A tryptophan at the center of an acidic helix: reviewing a minibinder against a Knr4/Smi1-like domain

The most distinctive feature of this site is a tryptophan on a target helix, a broad aromatic surface with glutamates and aspartates around it. The target is a Knr4/Smi1-like domain-containing protein from Actinomycetes, and the binder is an 84-residue minibinder with three helices. Everything said here about structure and binding was computed; none of it was measured.

Target sequence: MYMSFMDDLANPLIEQGLVDPRAVQGCSDAEITALMQAQGVTSVPHAYYEFLRFGGRNPYWLTHSGEWDYDWLIEAKDLAREIVEDDNRDFADFEGSFVFQTHQGYMFYYFRPADLMSRDPHFWIYKETRQPEDSGMVFTEWLRELADSLPTAIAVRKRLGIE
Starting binder sequence: VLTKEEKKAFFRIYNHASREVMRELFKKNGGDFDSFTEEDYLEYFKKAKEKLKKDIKNNKDFDEKTKEEMAKMFLLRFDIFDFR

A model of the two together, with the target as the first chain:
Amino acid sequence: MYMSFMDDLANPLIEQGLVDPRAVQGCSDAEITALMQAQGVTSVPHAYYEFLRFGGRNPYWLTHSGEWDYDWLIEAKDLAREIVEDDNRDFADFEGSFVFQTHQGYMFYYFRPADLMSRDPHFWIYKETRQPEDSGMVFTEWLRELADSLPTAIAVRKRLGIE
Amino acid sequence: VLTKEEKKAFFRIYNHASREVMRELFKKNGGDFDSFTEEDYLEYFKKAKEKLKKDIKNNKDFDEKTKEEMAKMFLLRFDIFDFR
Repeated sequence: MYMSFMDDLANPLIEQGLVDPRAVQGCSDAEITALMQAQGVTSVPHAYYEFLRFGGRNPYWLTHSGEWDYDWLIEAKDLAREIVEDDNRDFADFEGSFVFQTHQGYMFYYFRPADLMSRDPHFWIYKETRQPEDSGMVFTEWLRELADSLPTAIAVRKRLGIE
Repeated sequence: VLTKEEKKAFFRIYNHASREVMRELFKKNGGDFDSFTEEDYLEYFKKAKEKLKKDIKNNKDFDEKTKEEMAKMFLLRFDIFDFR
């Protein structure tokens, strides 16, 4: 059943030729446990866990931007600390959070400690110089937006000469 | 191919270079990311690319082959901008 959402998300992209199915690589349960340990948490939202299992090891089949592959996420919280502290704020409020994407050194996306036990919570955004904010969407809505935006993202990259 | 540690080092170099360029443009444009135009993001990208290349070249921890592989990774990691 839960693989059904990820299949419904990915299969149309594969059928349209936008995604090579060989690029969709998941993490093992042991790898996800190691990631949680690296970020000092004991759980992640169920929807995020299923994403990691399905294709979150190297998620650049879904989006070309941001830094959120498994190997990087081991260190992502350290970068988040640098961003927050360089912004003259105390990282203490984020210690129990899970950072699931960093973005070009000035923002990161995270799940708050209270949301780690939720199945599909809203994620939160930290952007340098701004107050932390609720994204206004659950994690699976964001995945849907990425998938729906992929043709446009490819076209924008070509127009800007990023390739 | 980069090792795990080399890829993490690349992402650190990349994120630090990008942050420095973004802060420079942020100050120049009056301090609000929401005010950035397509032209501002294009300028950001060009400057960030130049700074990243320089920072990789000047890094003392890696040999030239590793630096060449790091330079290839840059092309895969550019932000998606809202130009609608």

The tryptophan is target Trp72. In the starting model, binder helix 1 ran along it and its acidic neighbors. Binder Lys7 and Lys8 formed salt bridges with target Asp71 and Glu75, binder Phe11 packed against Trp72, and binder Arg19 reached target Glu82 and Asp86. Further along, binder Met22 and Phe33 rested on target Tyr106. Helix 3 and the C-terminal loop covered another edge, near target Tyr60, Arg157 and Leu160. Each design below changed the template, meaning the best design up to that point.

The first design carried Arg19→Glu and Met22→Val on helix 1 and Phe78→Asn in the C-terminal loop. Once these edits were introduced, the predicted interaction between binder and target weakened greatly, and the template stayed as it was. Arg19 had bridged target Glu82 and Asp86 and packed on Gly105, while Met22 had covered Tyr106. The new model was too uncertain to show what replaced those contacts. A likely contributor is charge: Glu19 would place a negative group near target acids.

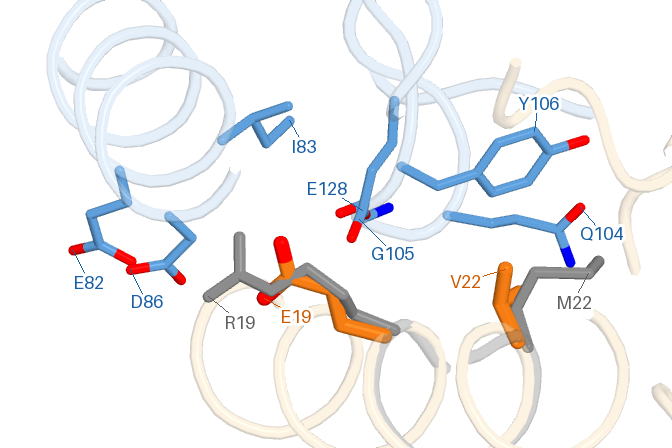
Close-up of Arg19→Glu and Met22→Val laid onto the earlier pose, with the old side chains gray, the new ones orange and target residues including Glu82, Asp86 and Tyr106 blue. The close-ups each come from a single predicted structure, whose polar contacts are dashed; the discussion ignores those that don't recur across predictions.

Next came Lys8→His on helix 1 and Asp79→Ser in the C-terminal loop. With these edits, the predicted hold of the binder on the target tightened, and the design became the template. His8 gave up the salt bridge with target Glu75 but kept a hydrogen bond and packing there. Asp79 had only grazed the target, whereas the Ser79 side chain hydrogen-bonded to the backbone of His64 and Ser65. Small, polar serine plausibly suited that spot, though the pair was never separated.

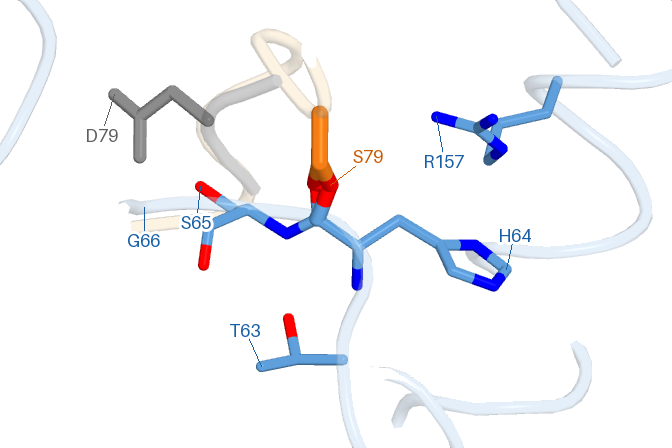
Close-up of Asp79→Ser, with the old binder laid onto the new pose, beside target His64, Ser65 and Arg157.

The following design combined Arg23→Asn on helix 1, Phe33→Met in the loop after it and Phe83→Trp near the C-terminus. Entry: binder against target, a large predicted regression from the running best, so the template was kept. Arg23 had paired with target Glu128 and hydrogen-bonded to the backbone of Asp86; Asn23 only grazed Glu128. Met33 held on to Tyr106 but left Lys127 and Glu128, while Trp83 still packed on Val156. The pose also shifted. The loss of positive charge at position 23 probably contributed.

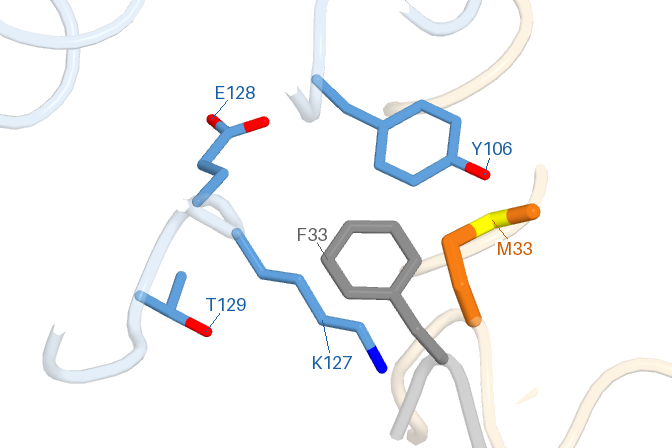
Close-up of Phe33→Met beside target Tyr106, Lys127, Glu128 and Thr129.

Phe26→Ser on helix 1, Tyr44→Trp on helix 2 and Ser79→Gly in the C-terminal loop were then tried together. Assuming the binder acquired these edits, the complex was predicted to be much less stable, and the template did not change. Ser26 lost the packing of Phe26 on target Thr129, and Gly79 lost the hydrogen bonds of Ser79, having no side chain to make them. Trp44 kept target Gln104 and added Tyr106. The pose moved as well, so the contacts cannot assign the loss to one edit.

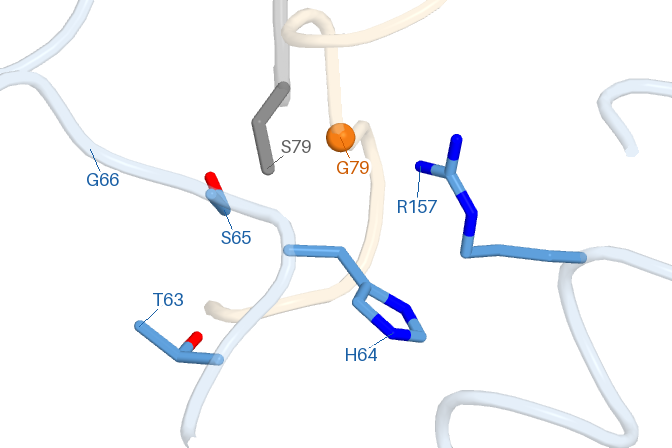
Close-up of Ser79→Gly beside target His64, Ser65, Gly66 and Arg157.

Another design paired Met22→Pro, within helix 1, with Ser79→Arg in the C-terminal loop. Our calculations indicated that these edits strongly disfavored complex formation with the target, and the template stood. Pro22 no longer touched Tyr106, and Arg79 made no steady contact in place of serine's bonds to His64 and Ser65. Neighboring Arg23 also lost its hold on the Asp86 backbone and its packing on Glu128. Proline fits poorly inside a helix, which may explain part of this disturbance.

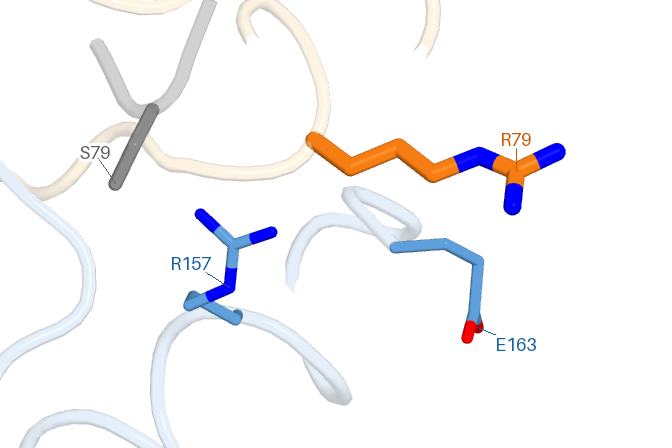
Close-up of Ser79→Arg, with the old binder laid onto the new pose, beside target Arg157 and Glu163.

His16→Lys on helix 1 and Leu42→Phe on helix 2 came next. Once both were in place, the predicted interaction weakened greatly, and neither edit was carried forward. Lys16 lost the light touch of His16 on target Glu82. Phe42, by contrast, packed more firmly on Leu160 than Leu42 had, and binder Arg12 picked up a salt bridge with Glu75. Ser79 lost its contacts with His64 and Ser65. These mixed changes do not account for so large a drop.

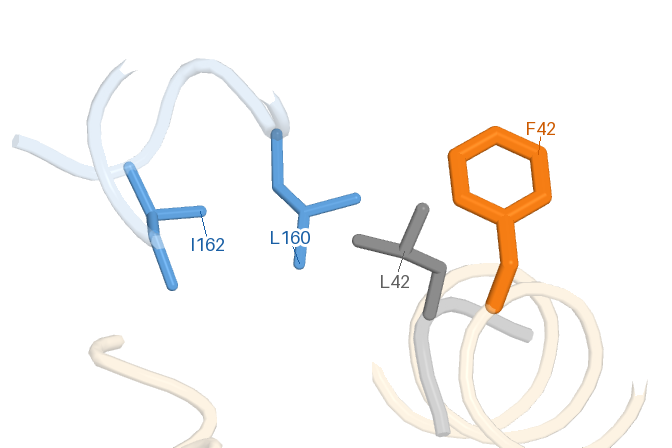
Close-up of Leu42→Phe beside target Leu160 and Ile162.

The next set was Arg12→Thr on helix 1, with Ile80→Leu and Phe83→Tyr in the C-terminal loop. With these edits, the predicted hold of the binder on the target loosened, and the template remained. Arg12 had packed on target Glu82 and formed a salt bridge with it; Thr12 made no steady contact. Leu80 grazed His64 much as Ile80 had, while Tyr83 gave up Val156 for a faint touch on Ser65. Threonine is short and uncharged, so it probably could not replace arginine's link to the acid.

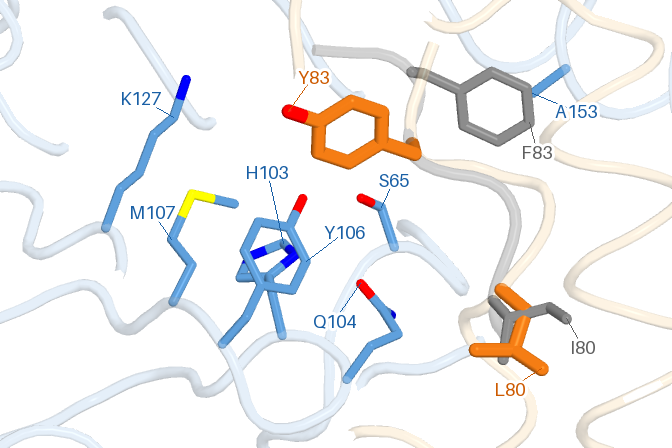
Close-up of Ile80→Leu and Phe83→Tyr near target Ser65, His103, Tyr106 and Met107.

Two arginines on helix 1 were changed in the design that followed, Arg19→Lys and Arg23→Gln. Entry: binder against target, a predicted regression from the running best, with the template unchanged. Lys19 kept the salt bridge with target Asp86 and the packing on Gly105, and added Glu128, but lost Glu82. Gln23 lost both the salt bridge with Glu128 and the hydrogen bond to the Asp86 backbone. Since charge survived at 19 but not at 23, the second change may have mattered more, though the two were not tested apart.

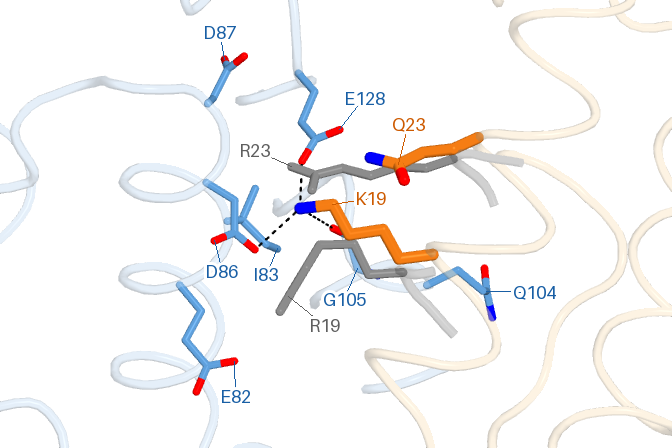
Close-up of Arg19→Lys and Arg23→Gln beside target Glu82, Asp86, Gly105 and Glu128.

Then came Phe11→Asp on helix 1 and Phe45→Met on helix 2. Assuming the binder acquired these edits, the complex was predicted to be much less stable, and the template was retained. Phe11 had spread over target Asp71, Trp72, Glu75 and Leu79; Asp11 kept only Trp72 and sat close to Glu75. Met45 lost the packing of Phe45 on Ile162. Repulsion between Asp11 and Glu75 is a reasonable partial explanation.

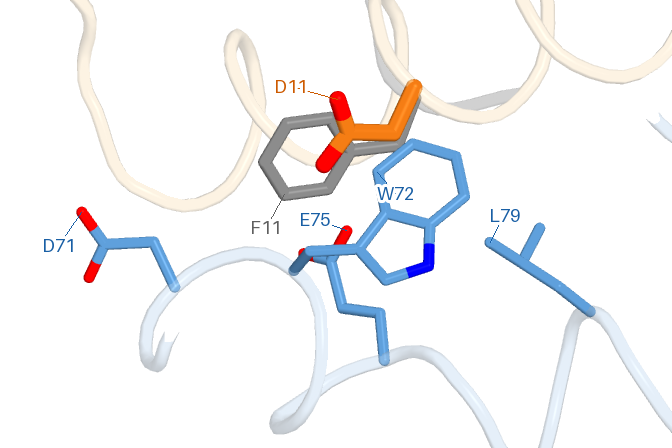
Close-up of Phe11→Asp beside target Asp71, Trp72, Glu75 and Leu79.

Helix 1 took all the edits in the next design: Phe11→Leu, Asn15→Gln and Ser18→Phe. Our calculations indicated that they disfavored complex formation with the target, and the template held. Leu11 kept Trp72 but left Asp71, Glu75 and Leu79. Gln15 exchanged a hydrogen bond with Glu82 for one with Glu67, and Phe18 still packed on Gln104. The pose shifted, and binder Lys7 lost its salt bridge with Asp71. The larger side chains at 15 and 18 may have helped displace the helix.

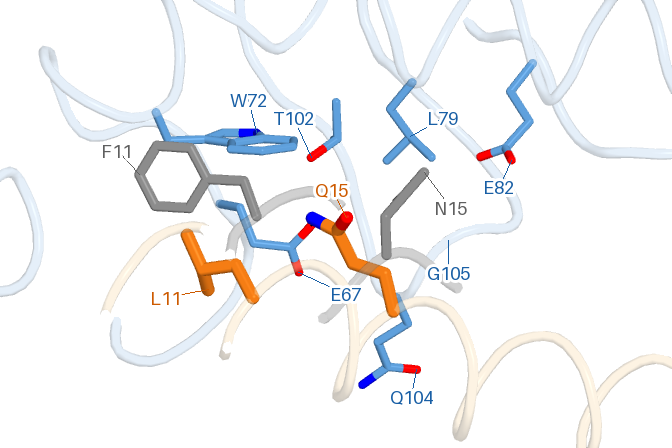
Close-up of Asn15→Gln and Phe11→Leu beside target Glu67, Trp72, Leu79, Glu82 and Gly105.

Asp34→Glu, in the loop between helices 1 and 2, was joined by Phe83→Met near the C-terminus. Once these edits were introduced, the predicted interaction weakened, and the template was not replaced. Glu34 preserved the salt bridges of Asp34 with target Lys127 and Arg130, as its matching charge would allow. Met83 lost the packing on Val156, and binder Asp32 lost its salt bridge with Arg130. The contacts leave open how much each change contributed.

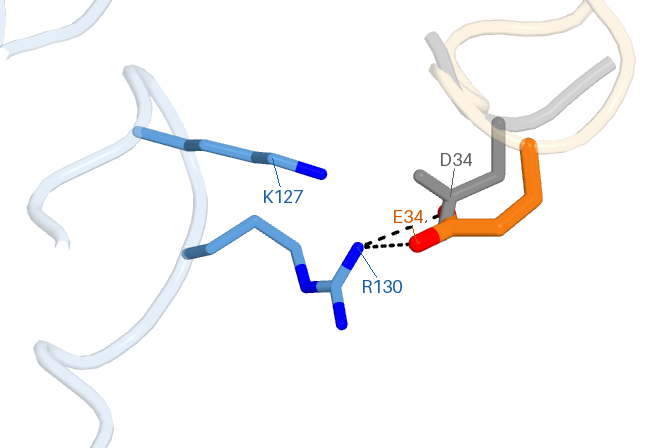
Close-up of Asp34→Glu beside target Lys127 and Arg130.

Position 11 changed again in a design with Phe11→Ala on helix 1 and Phe33→Tyr in the following loop. With these edits, the predicted hold of the binder on the target tightened, and both passed into the new template. Ala11 still packed on Trp72, Glu75 and Leu79, giving up only Asp71, while binder Phe10 now reached Trp72 and Lys7 packed on Asp71. Tyr33 kept Tyr106 and Glu128. Ser79 lost its contacts with His64 and Ser65, so those were not essential to the gain. A smaller residue at 11 may have given its neighbors room.

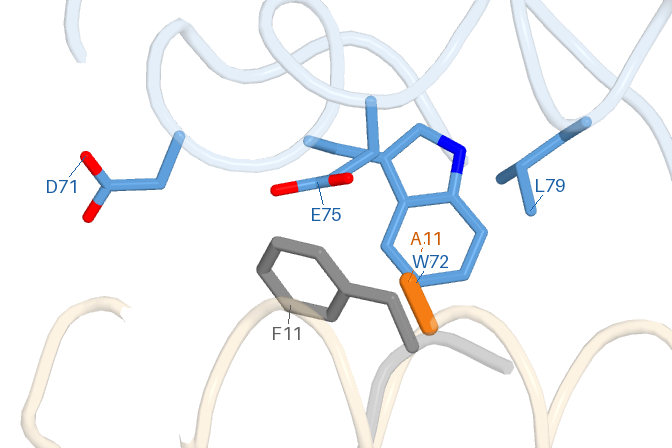
Close-up of Phe11→Ala beside target Asp71, Trp72, Glu75 and Leu79.

On that template, the next design carried Arg12→His on helix 1, Arg77→Lys at the end of helix 3 and Phe83→Pro in the C-terminal loop. Entry: binder against target, a predicted improvement on the running best, and a new template. Arg12 had by then been only grazing the target; His12 hydrogen-bonded to Glu75 and Glu82 and packed on Leu79. Lys77 kept the salt bridge with Asp69 and the packing on Trp72, and added a hydrogen bond to Tyr60. Pro83 lost a backbone hydrogen bond to Tyr109 but packed on His103, Met107 and Tyr109. Polar and basic groups facing acids offer a plausible reason.

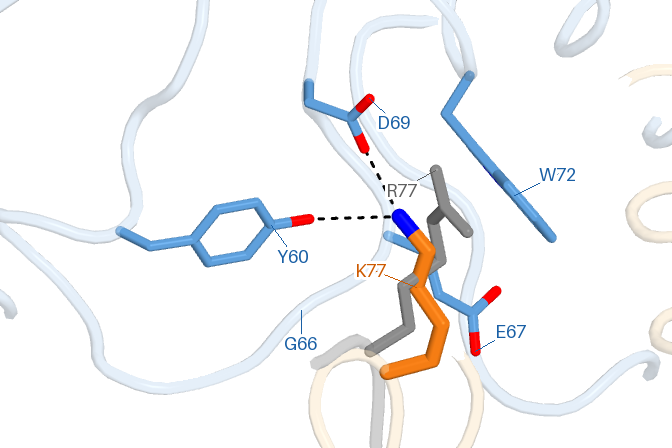
Close-up of Arg77→Lys beside target Tyr60, Gly66, Asp69 and Trp72.

Glu38→Leu on helix 2, Leu76→Lys on helix 3 and Phe81→Leu in the C-terminal loop followed. Assuming the binder acquired these edits, the complex was predicted to be about as stable as before, and the template was left alone. Leu38 lost the salt bridge with target Arg159, and Leu81 lost the packing on Val156. Lys76 kept the packing on Tyr60 and the backbone pairing with Gly66. Small gains and losses may have offset one another.

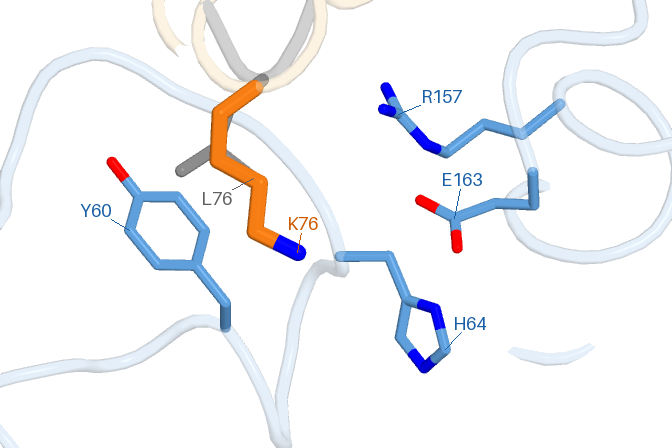
Close-up of Leu76→Lys beside target Tyr60, His64, Arg157 and Glu163.

Leu76→Lys appeared again, now with Phe26→Leu on helix 1 and Asp82→Pro in the C-terminal loop. Our calculations indicated that this combination favored complex formation with the target, and it became the template. Lys76 again kept Tyr60 and Gly66. Leu26 lost the packing on Thr129, and Pro82 merely brushed His103, Tyr106 and Met107. Elsewhere, binder Asn15 bonded to the Gly105 backbone and Tyr14 packed on Gln104, while His12 lost Glu75. The edited residues' own contacts do not explain the gain.

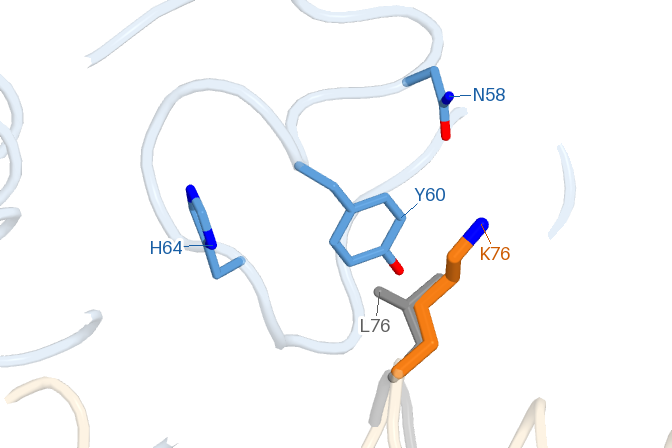
Close-up of Leu76→Lys beside target Asn58, Tyr60 and His64.

The next design placed Leu75→Gly on helix 3 and Ser79→Tyr in the C-terminal loop. Once these edits were introduced, the predicted interaction weakened, and the template persisted. The backbone of Leu75 had hydrogen-bonded to target Arg157; Gly75 only grazed it. Tyr79 packed on Ser65 and His103 and kept its backbone bond to Gln104, but lost the side-chain bond to Ser65. Glycine's flexibility may have loosened the end of helix 3.

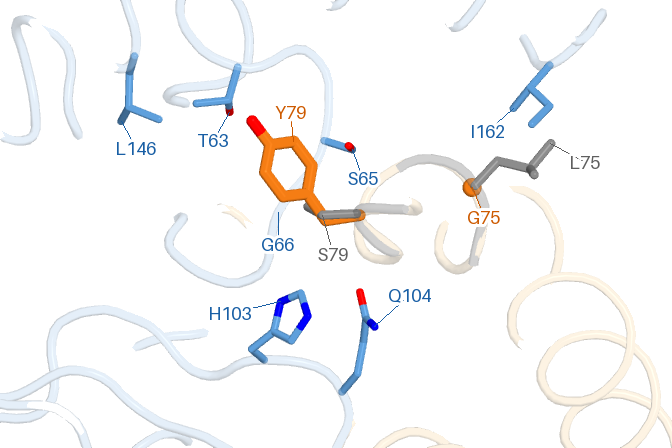
Close-up of Ser79→Tyr and Leu75→Gly beside target Ser65, His103, Gln104 and Ile162.

His12→Gln and Arg19→Tyr on helix 1 were then combined with Lys77→Asn on helix 3. With these edits, the predicted hold of the binder on the target loosened greatly, and none was kept. Gln12 preserved the hydrogen bond with Glu82. Tyr19 packed on Gly105 and Tyr106 and bonded to Glu128, but lost the salt bridge with Asp86. Asn77 lost the salt bridge with Asp69 and the hydrogen bond to Tyr60. Losing positive charge at 19 and 77, both facing acids, is the likeliest reason.

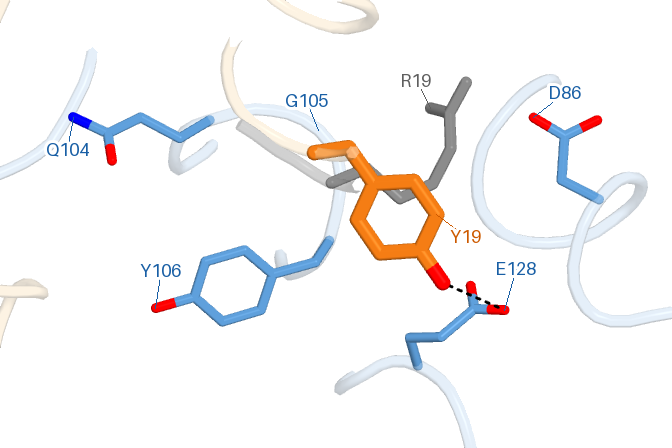
Close-up of Arg19→Tyr beside target Asp86, Gln104, Gly105, Tyr106 and Glu128.

Ser18→Leu on helix 1, Leu75→His on helix 3 and Phe78→Gln in the C-terminal loop made up the last design. Entry: binder against target, a predicted regression from the running best, leaving the template in place. Leu18 still packed on Gln104. The His75 side chain bonded to the Glu163 backbone, but the backbone bond to Arg157 was gone, and Gln78 only skimmed Gln104, where Phe78 had packed. Binder Asn15 also let go of Gly105. The loss of nonpolar surface at 78 may have contributed.

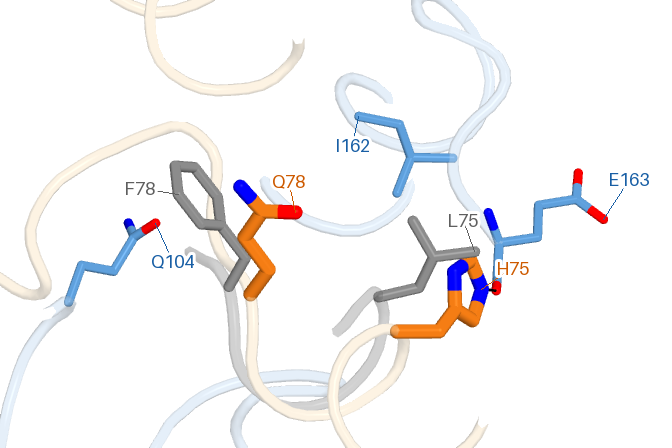
Close-up of Phe78→Gln and Leu75→His beside target Gln104, Ile162 and Glu163.

The best design overall was therefore the one that added Phe26→Leu, Leu76→Lys and Asp82→Pro, on top of the edits at 8, 11, 12, 33, 77, 79 and 83. It was predicted to bind far better than the starting design.

Final binder sequence: VLTKEEKHAFAHIYNHASREVMRELLKKNGGDYDSFTEEDYLEYFKKAKEKLKKDIKNNKDFDEKTKEEMAKMFLKKFSIFPPR

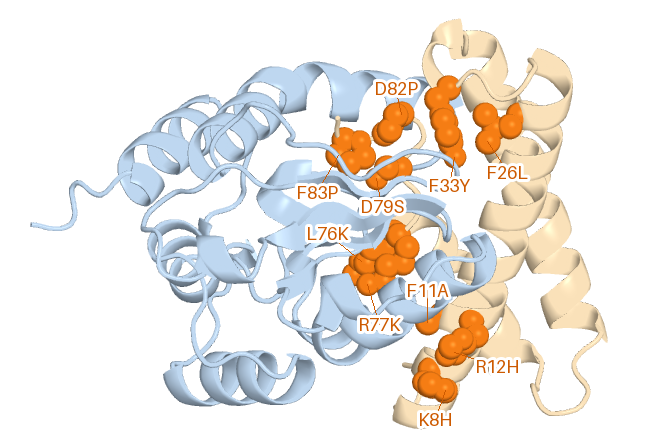
The whole final complex, with the target pale blue, the binder pale orange and the side chains that differ from the start shown as orange spheres.

What this target wants, according to the predictions, is a helix that meets Trp72 with modest nonpolar bulk and meets the surrounding acids with basic or polar groups. Because the edits always came in groups, each lesson below is a tendency rather than a proven rule. At binder position 11, alanine appeared in a gain, while leucine and aspartate appeared in losses. Position 12 favored histidine facing Glu82 over threonine or glutamine. Arginine was the best-supported choice at 19 and 23, facing Asp86 and Glu128, and every replacement tried there came with a loss. Lysine at 77 suited Asp69, Tyr60 and Trp72.

Around target Tyr106, the predictions favored methionine at 22 and an aromatic residue at 33. In the final model, Leu75 held Arg157 through its backbone and Phe78 covered Gln104; replacements at both positions appeared only in losing designs. Serine remained the best choice found at 79, although its contacts varied. Position 26 did not need its packing on Thr129, since leucine there was part of a gain.

The designs to avoid are those that put negative charge beside Glu75, Glu82 or Asp86, remove positive charge at 19, 23 or 77, or place proline within helix 1. Proline did accompany gains at 82 and 83, in the C-terminal loop. Lys76 came with one neutral result and one gain, so its own value remains open.